The target was a pyridoxamine 5'-phosphate oxidase family protein from Ruminococcus sp. YH-rum2234.

Target sequence: MKEVYEFLKNCGTFYLATEENGQPHVRPFGAVCEFEGKLYIVTNNQKKVYRQMLKNGKVEICGMNNGKWIRVEGTVKEDLRREARVAMMENNTAALSSMYSVDDNLMTVLYFEGGTATIYSFTEEPKVIKM

Starting nanobody (VHH), numbered sequentially like the target: QVQLVETGGGLVQTGGSLRLSCKASGRTDDINAMGWFRQAPGKERDFVAKISIFKGATTYADSVKGRFTISRDNASNMVYLLMNNLKPEDTAVYYCAALVPIGAPGYKPSEYNYWGQGTQVTVSS

Folding the sequences together gives this model.
Amino acid sequence: MKEVYEFLKNCGTFYLATEENGQPHVRPFGAVCEFEGKLYIVTNNQKKVYRQMLKNGKVEICGMNNGKWIRVEGTVKEDLRREARVAMMENNTAALSSMYSVDDNLMTVLYFEGGTATIYSFTEEPKVIKM
Amino acid sequence: QVQLVETGGGLVQTGGSLRLSCKASGRTDDINAMGWFRQAPGKERDFVAKISIFKGATTYADSVKGRFTISRDNASNMVYLLMNNLKPEDTAVYYCAALVPIGAPGYKPSEYNYWGQGTQVTVSS
């Protein structure tokens, strides 16, 4: 888990794929945290991506850094607890605090309930990490 | 697939005012913040101001605080930069920019995904 989190953090920007009625949709994401041993992402509850993940939590992340890339596949679920939003904010204060707050009724967090991360390069065998 | 078009630049005397406008069109529902940057000759693009789309929260560079105001009209997808008490040091090409990812701070040009063509602001002595 810590290796997956550190890889995504060091990407800065990574990409999240969701599905709607058989159609994939992809967009950039910029924040991630580890909380209670799980990988968390953040969005806002007015976005299409939020509604897509609530309807079908099967997602994939791709991120690239220093000639390596990661694919994280699994199922996400919303965490409604305030402490989960606080953990995201505290770990990403510089990135989030100018636009969101933990009690704004807009910021929402989701976590991977299990899943598989694979780190690739052009020169070595892929490294598989169970989450 | 977001287009940004700035208007409102021009020549103004020290102490004067201008209002810049930026029209966003295309797939604007992905945007989380809009910003203004400026580039003086021979210099890098510098942060001026940003506004969050969903909360309207504003942030300013220290050099423009109290003089510049960023605002947004949700209905028209317009973002404005009202520049008061202009100084020769404010002379630059001003760029409108759009920030897509949640979790990007929005202070560096490299974080912004879409850019306008720029509008010249010249402040004479």
């Amino acid at each position: 888990m810590k290796e997956v989190y550190e890889f995504l953090k060091n990407c800065g920007t990574f990409y999240l794929a969701t599905e709607e009625n058989g159609q994939p949709h992809v967009r950039p994401f910029g924040a991630v945290c580890e909380f209670e041993g799980k990988l968390y992402i953040v969005t806002n509850n007015q976005k299409k991506v939020y509604r897509q993940m609530l309807k079908n939590g099967k997602v994939e992340i791709c991120g690239m850094n220093n000639g390596k890339w990661i694919r994280v596949e699994g199922t996400v679920k919303e965490d409604l607890r305030r402490e989960a939003r606080v953990a995201m904010m505290e770990n990403n204060t510089a990135a989030l605090s100018s636009m969101y707050s933990v009690d704004d009724n807009l910021m929402t967090v989701l976590y991977f309930e299990g899943g598989t991360a694979t780190i690739y390069s052009f020169t070595e065998e892929p490294k598989v990490i169970k989450m | 697939q977001v287009q940004l078009v700035e208007t409102g630049g021009g020549l103004v005397q020290t102490g004067g005012s201008l209002r810049l406008s930026c029209k966003a069109s295309g797939r604007t529902d992905d945007i989380n913040a809009m910003g203004w940057f400026r580039q003086a000759p021979g210099k890098e693009r510098d942060f001026v101001a940003k506004i969050s789309i969903f909360k309207g929260a504003t942030t300013y560079a220290d050099s423009v605080k109290g003089r510049f105001t960023i605002s947004r009209d949700n209905a028209s997808n317009m973002v404005y930069l009202l520049m008061n008490n202009l100084k020769p040091e404010d002379t630059a090409v001003y760029y409108c920019a759009a920030l897509v990812p949640i979790g990007a701070p929005g202070y560096k040009p490299s974080e912004y995904n879409y850019w306008g063509q720029g509008t010249q602001v010249t402040v004479s002595s």

All structures, and all judgments of whether a change strengthened, weakened or maintained binding, were computed rather than measured.

## Design 1: Pro101Ala

Pro101Ala, in the binder's CDR3, was predicted to diminish binding sharply relative to the starting design, which remained the parent. The proline had rested against target Pro28 and Phe29, whereas the alanine variant could not be placed reliably on the target. Proline restricts the backbone and may have held this version of the loop in shape.

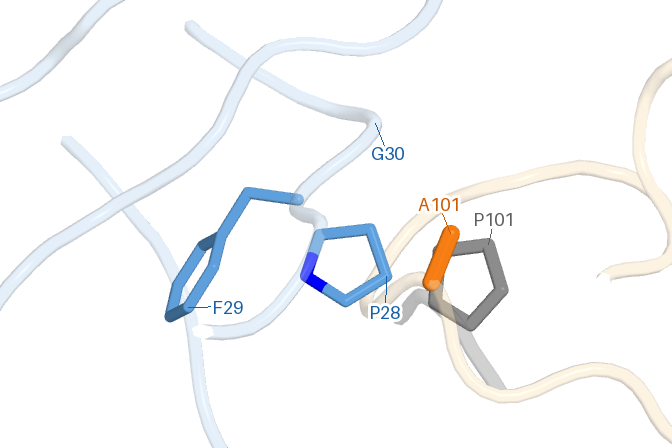
Pro101Ala, with the old side chain in gray, the new one in orange, and target Pro28, Phe29 and Gly30 in blue. The close-ups each come from a single predicted structure, whose polar contacts are dashed; a bond that most other predictions lack is treated as absent in the text.

## Design 2: Ile102Leu

Ile102Leu, also in CDR3, scored far below the parent. Isoleucine had touched target Thr43 and Lys47 while its backbone hydrogen-bonded to that of target Gly30. With leucine, no dependable binding mode emerged. The two residues are similarly hydrophobic but branch differently, so shape probably mattered in this loop.

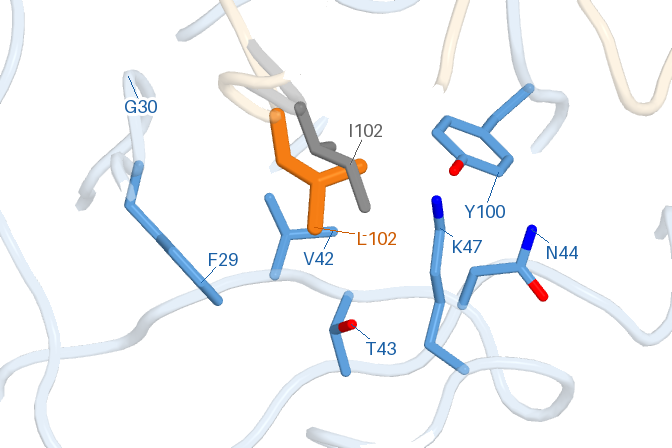
Ile102Leu beside target Gly30, Thr43 and Lys47.

## Design 3: Phe54Asn

In CDR2, Phe54Asn was predicted to impair binding. The ring had lain against target Asn44, Gln46, Lys47 and Leu106. Asparagine retained only Leu106 from that patch and added a hydrogen bond to the backbone of target Met99, which apparently did not repay the lost packing.

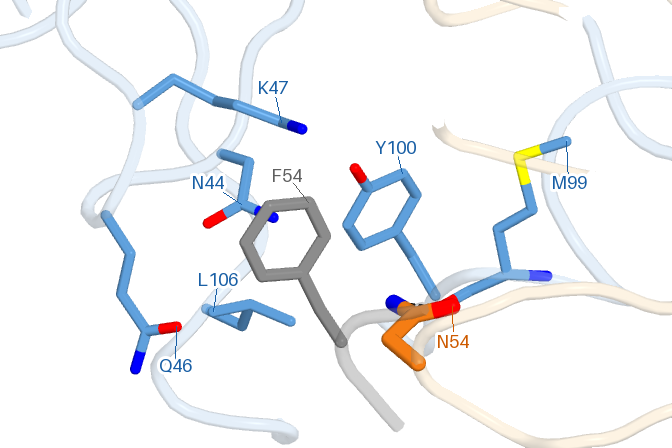
Phe54Asn among target Asn44, Gln46, Lys47, Met99 and Leu106.

## Design 4: Phe54Ser

Phe54Ser was predicted to be deleterious. Serine also hydrogen-bonded to the backbone of target Met99 but kept none of the ring's packing, and binder Lys55 lost its salt bridge to target Asp104. Together, the two small polar replacements suggested that this site needed a broad side chain.

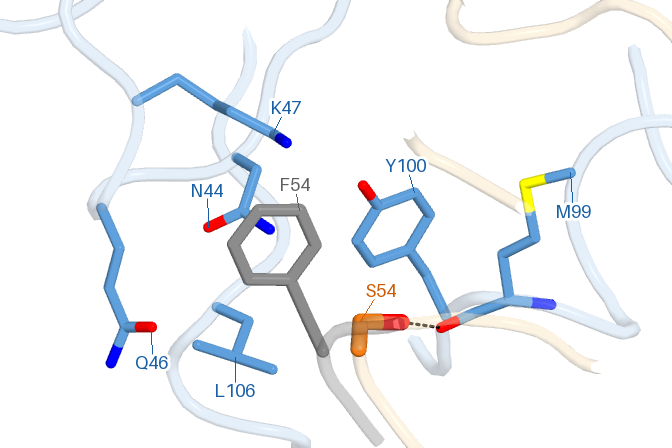
Phe54Ser with target Asn44, Gln46, Lys47, Met99 and Leu106.

## Design 5: Pro101Phe

Pro101Phe scored below the parent. Phenylalanine kept the contacts with target Pro28 and Phe29 and extended to Gly30, while the salt bridge from binder Lys55 to target Asp104 disappeared. Reaching more of the target from this position brought no predicted advantage.

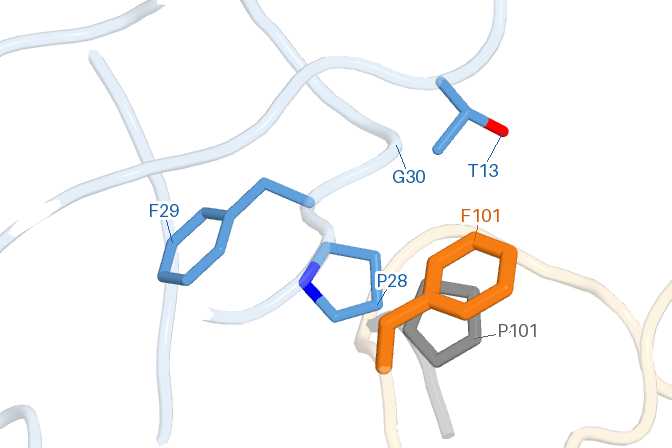
Pro101Phe next to target Pro28, Phe29 and Gly30.

## Design 6: Asn32Gln/Pro101Gly/Pro105Lys

Asn32Gln/Pro101Gly/Pro105Lys was predicted to impair binding severely. In the parent, Asn32 of CDR1 hydrogen-bonded to target Lys47 and Tyr100, Pro101 met target Pro28 and Phe29, and Pro105 met target Ala94 and Ala95. The variant gave no trustworthy complex. Removing both prolines may have loosened CDR3, but no single change could be blamed.

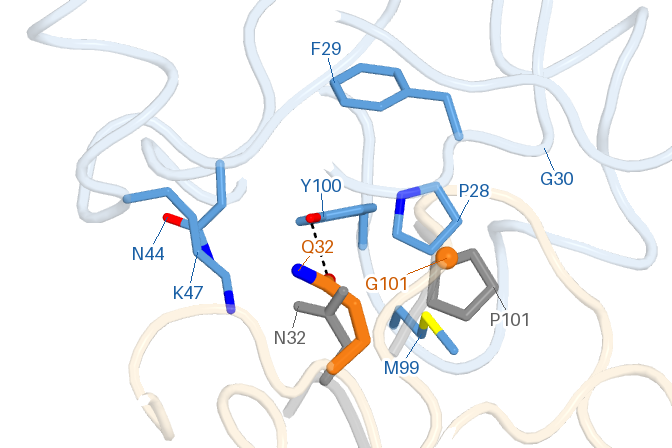
Asn32Gln and Pro101Gly with target Pro28, Phe29, Lys47 and Tyr100.

## Design 7: Ile31Met/Val100Ile/Pro105Phe

Ile31Met/Val100Ile/Pro105Phe scored far below the parent. In CDR1, Met31 made a backbone hydrogen bond to target Lys47, which isoleucine had only grazed. In CDR3, Ile100 still met target Pro28, and Phe105 still met target Ala94 and Ala95. Elsewhere, binder Asp29 lost its salt bridge to target Lys48, and binder Phe54 left target Gln46 and Leu106. The added bulk may have shifted the binder.

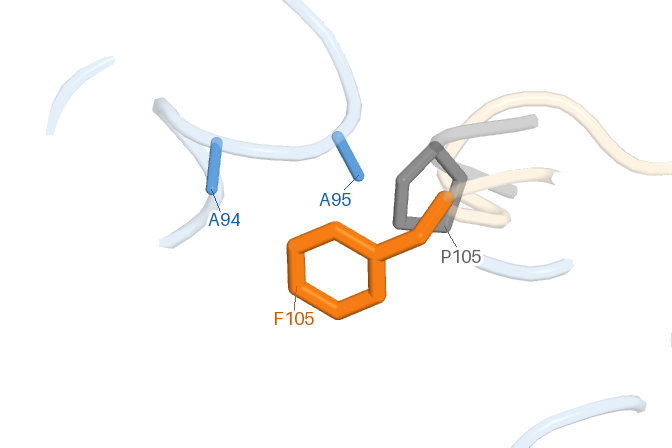
Pro105Phe beside target Ala94 and Ala95.

## Design 8: Gly103Arg

Gly103Arg, in CDR3, was predicted to boost binding, and this design became the parent. Glycine had merely brushed target Gly30, Ala31, Ala95 and Leu96. Arginine lay against target Gly12, Thr13 and Gly30 and hydrogen-bonded to Thr13, so its length and polar tip probably gave the loop a new anchor. Binder Ala33 also gained contact with target Met99, although the salt bridge from binder Asp29 to target Lys48 was lost.

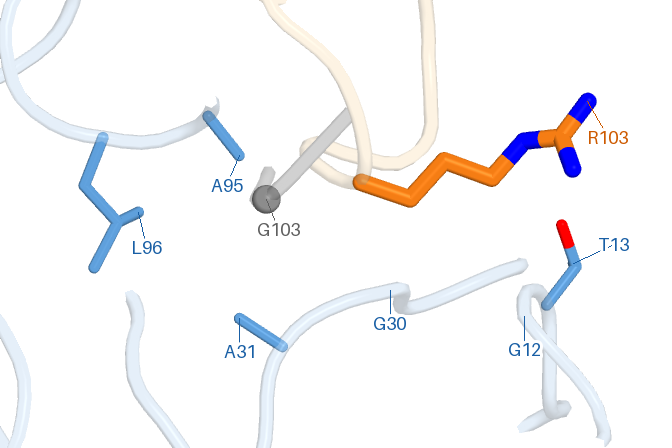
Gly103Arg with target Gly12, Thr13 and Gly30.

## Design 9: Leu99Tyr

The CDR3 change Leu99Tyr was predicted to diminish binding relative to the new parent. Leucine had made only glancing contact with target Met99, and tyrosine found no consistent partner on the target. So small a difference in contacts did little to explain the result.

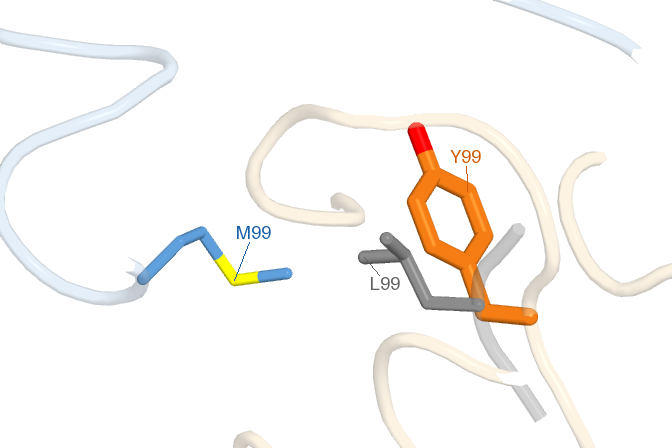
Binder Leu99Tyr near target Met99.

## Design 10: Ile102Thr

Ile102Thr was predicted to be strongly deleterious. In the parent carrying Arg103, Ile102 had acquired different partners: its backbone paired with target Ala31, and its side chain sat among target Ala95, Leu96, Met99 and Tyr100. Threonine gave these up for a hydrogen bond to target Thr13. It was probably too small and polar for that largely hydrophobic patch.

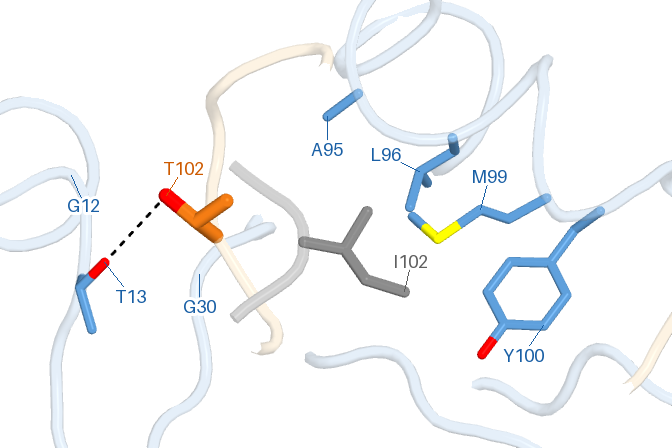
Ile102Thr with target Thr13, Ala95, Leu96, Met99 and Tyr100.

## Design 11: Pro101Ala

Pro101Ala was predicted to improve binding and was carried forward with Arg103. Alanine kept proline's contacts with target Pro28 and Phe29 but no longer reached Thr13. In CDR1, Asp29 gained a hydrogen bond to the backbone of target Lys48, and the Ile31 backbone bonded to target Lys47.

The same change had scored far below its parent in design 1, and the two parents differed only at position 103. Once arginine anchored the loop, the rigidity of proline may have become unnecessary.

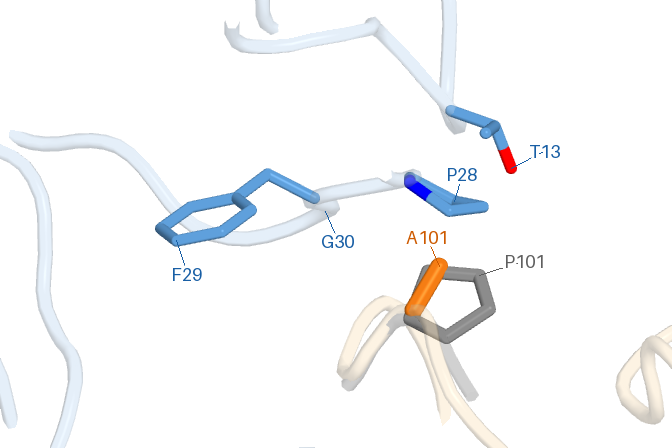
Pro101Ala beside target Thr13, Pro28 and Phe29.

## Design 12: Lys50Arg/Ile102Leu/Ala104Gly

Lys50Arg/Ile102Leu/Ala104Gly scored above the parent and replaced it. In CDR2, Arg50 preserved lysine's hydrogen bond to target Ser98. Leu102 kept the backbone pairing with target Ala31 and the packing against Leu96 and Met99, but not against Ala95 or Tyr100. Gly104, like alanine before it, only skimmed the target helix around Ala95.

Elsewhere, binder Asn32 regained its hydrogen bond to target Tyr100, and binder Phe54 and Asn113 picked up target Leu106 and Pro28, respectively. The gain could not be assigned to any one change, but leucine was accommodated here as it had not been in design 2.

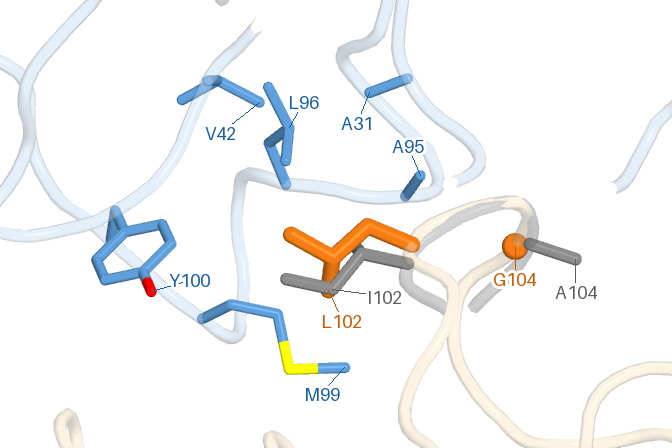
Ile102Leu and Ala104Gly with target Ala31, Ala95, Leu96 and Met99.

## Design 13: Asn32Glu/Leu102Ile/Pro109Ala

Asn32Glu/Leu102Ile/Pro109Ala was predicted to impair binding. Glu32 kept the hydrogen bond to target Tyr100 and formed a salt bridge with Lys47. Ile102 recovered contact with target Ala95 and Tyr100 but lacked the backbone pairing with Ala31. Binder position 109 had no lasting target contact in either form, and CDR2 lost hydrogen bonds to the backbone of target Ser97 and Ser98. The lost backbone bonds may have outweighed the gains, though the changes were not tested separately.

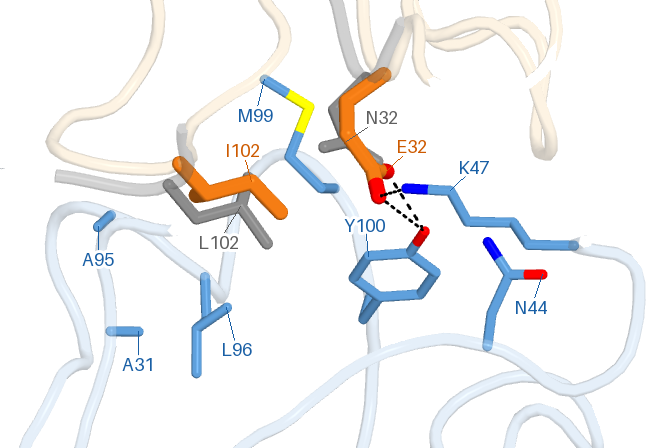
Leu102Ile and Asn32Glu with target Ala31, Lys47, Ala95 and Tyr100.

## Design 14: Ala101Gln

Ala101Gln scored below the parent. Glutamine added target Thr13 to alanine's contacts with Pro28 and Phe29, while binder Leu99 lost touch with target Met99. As with phenylalanine in design 5, a larger residue here may have disturbed the seating of the loop.

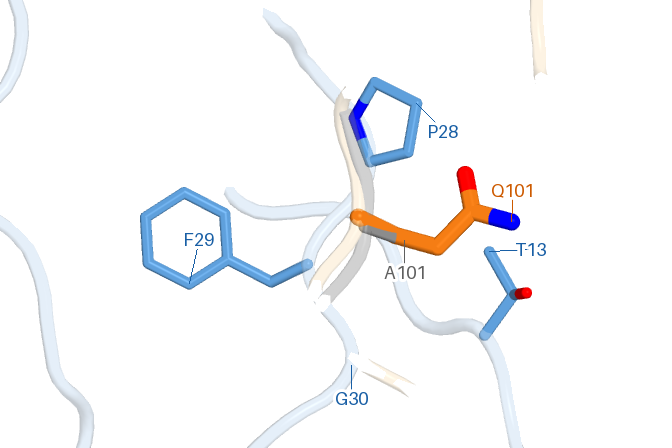
Ala101Gln next to target Thr13, Pro28 and Phe29.

## Design 15: Phe54Lys/Leu99Phe/Arg103Leu

Phe54Lys/Leu99Phe/Arg103Leu was predicted to diminish binding greatly. In the parent, Phe54 had covered target Asn44, Lys47 and Leu106, Leu99 had touched target Met99, and Arg103 had hydrogen-bonded to target Thr13. The variant's placement was too uncertain to assign contacts. A positive charge near target Lys47 and the loss of arginine's polar tip were both plausible causes.

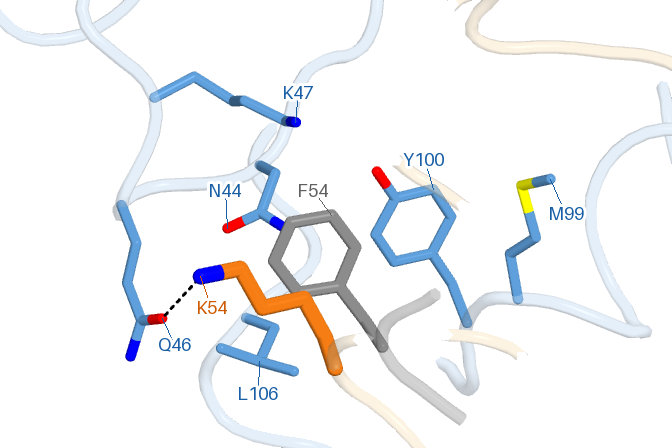
Phe54Lys with target Asn44, Lys47 and Leu106.

## Design 16: Asn32Gln

Asn32Gln was predicted to be deleterious. Glutamine preserved the hydrogen bonds to target Lys47 and Tyr100 and added packing against Tyr100, so the contacts did not account for the outcome. The longer, more flexible side chain may have been costlier to hold in place.

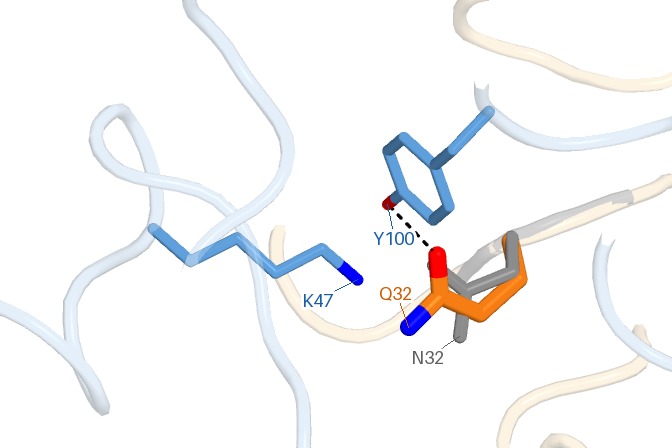
Asn32Gln beside target Lys47 and Tyr100.

## Design 17: Ala33Leu

Ala33Leu, in CDR1, scored far below the parent. Both side chains touched target Met99. With leucine, however, binder Asn32 lost its hydrogen bond to target Tyr100, and binder Ser52 lost its bond to the backbone of target Ser98 and its contact with Met99. Leucine probably crowded a snug site, and a restored salt bridge from binder Lys55 to target Asp104 did not compensate.

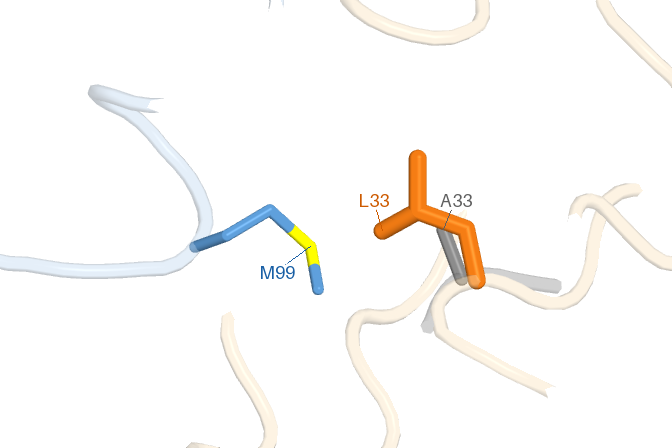
Ala33Leu next to target Met99.

## Design 18: Phe54Trp

Phe54Trp was predicted to be roughly neutral, and the parent was retained. Tryptophan kept the contacts with target Asn44, Lys47 and Leu106 and also reached Gln46 and Tyr100. The site appeared to accept either aromatic side chain without rewarding the extra size.

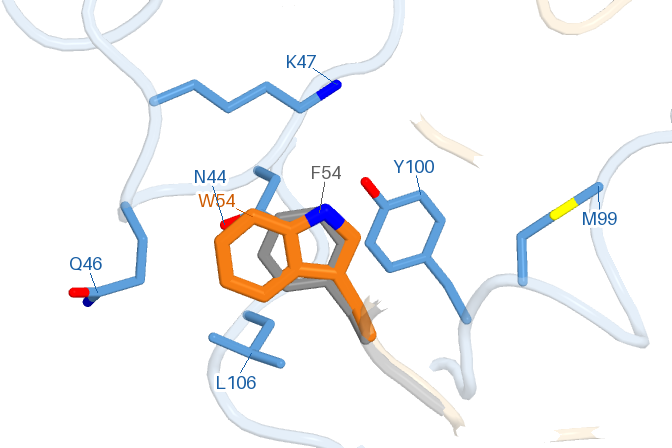
Phe54Trp among target Asn44, Gln46, Lys47, Tyr100 and Leu106.

## What the predictions favored

The best design overall was design 12, which carried Lys50Arg/Pro101Ala/Ile102Leu/Gly103Arg/Ala104Gly and scored far above the starting nanobody, with a confidently modelled interface.

Final sequence: QVQLVETGGGLVQTGGSLRLSCKASGRTDDINAMGWFRQAPGKERDFVARISIFKGATTYADSVKGRFTISRDNASNMVYLLMNNLKPEDTAVYYCAALVALRGPGYKPSEYNYWGQGTQVTVSS

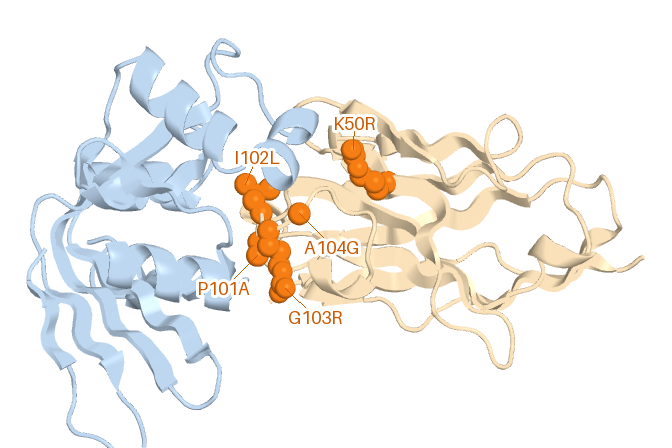
The whole final complex, with the target in pale blue, the binder in pale orange and the side chains that differ from the start as orange spheres.

In CDR3, the predictions favored arginine at 103, reaching target Gly12 and Thr13, and a branched hydrophobic residue at 102, lying against target Leu96 and Met99 with its backbone paired to target Ala31. A small alanine at 101 suited target Pro28 and Phe29, but only once Arg103 was present. Leucine at 102 likewise depended on its setting.

In CDR1, they favored asparagine at 32 for hydrogen bonds to target Lys47 and Tyr100, and a small residue at 33 against target Met99. In CDR2, they favored an aromatic ring at 54 over target Asn44, Lys47 and Leu106, while binder Arg50, Ser52 and Lys55 supplied hydrogen bonds around target Ser97, Ser98 and Ser101.

The predictions argued against small polar residues at binder positions 54 and 102, bulky ones at 33 and 101, glutamine at 32 and tyrosine at 99. Extra contacts or salt bridges were no guarantee of better predicted binding, especially when existing packing or backbone hydrogen bonds were lost in exchange.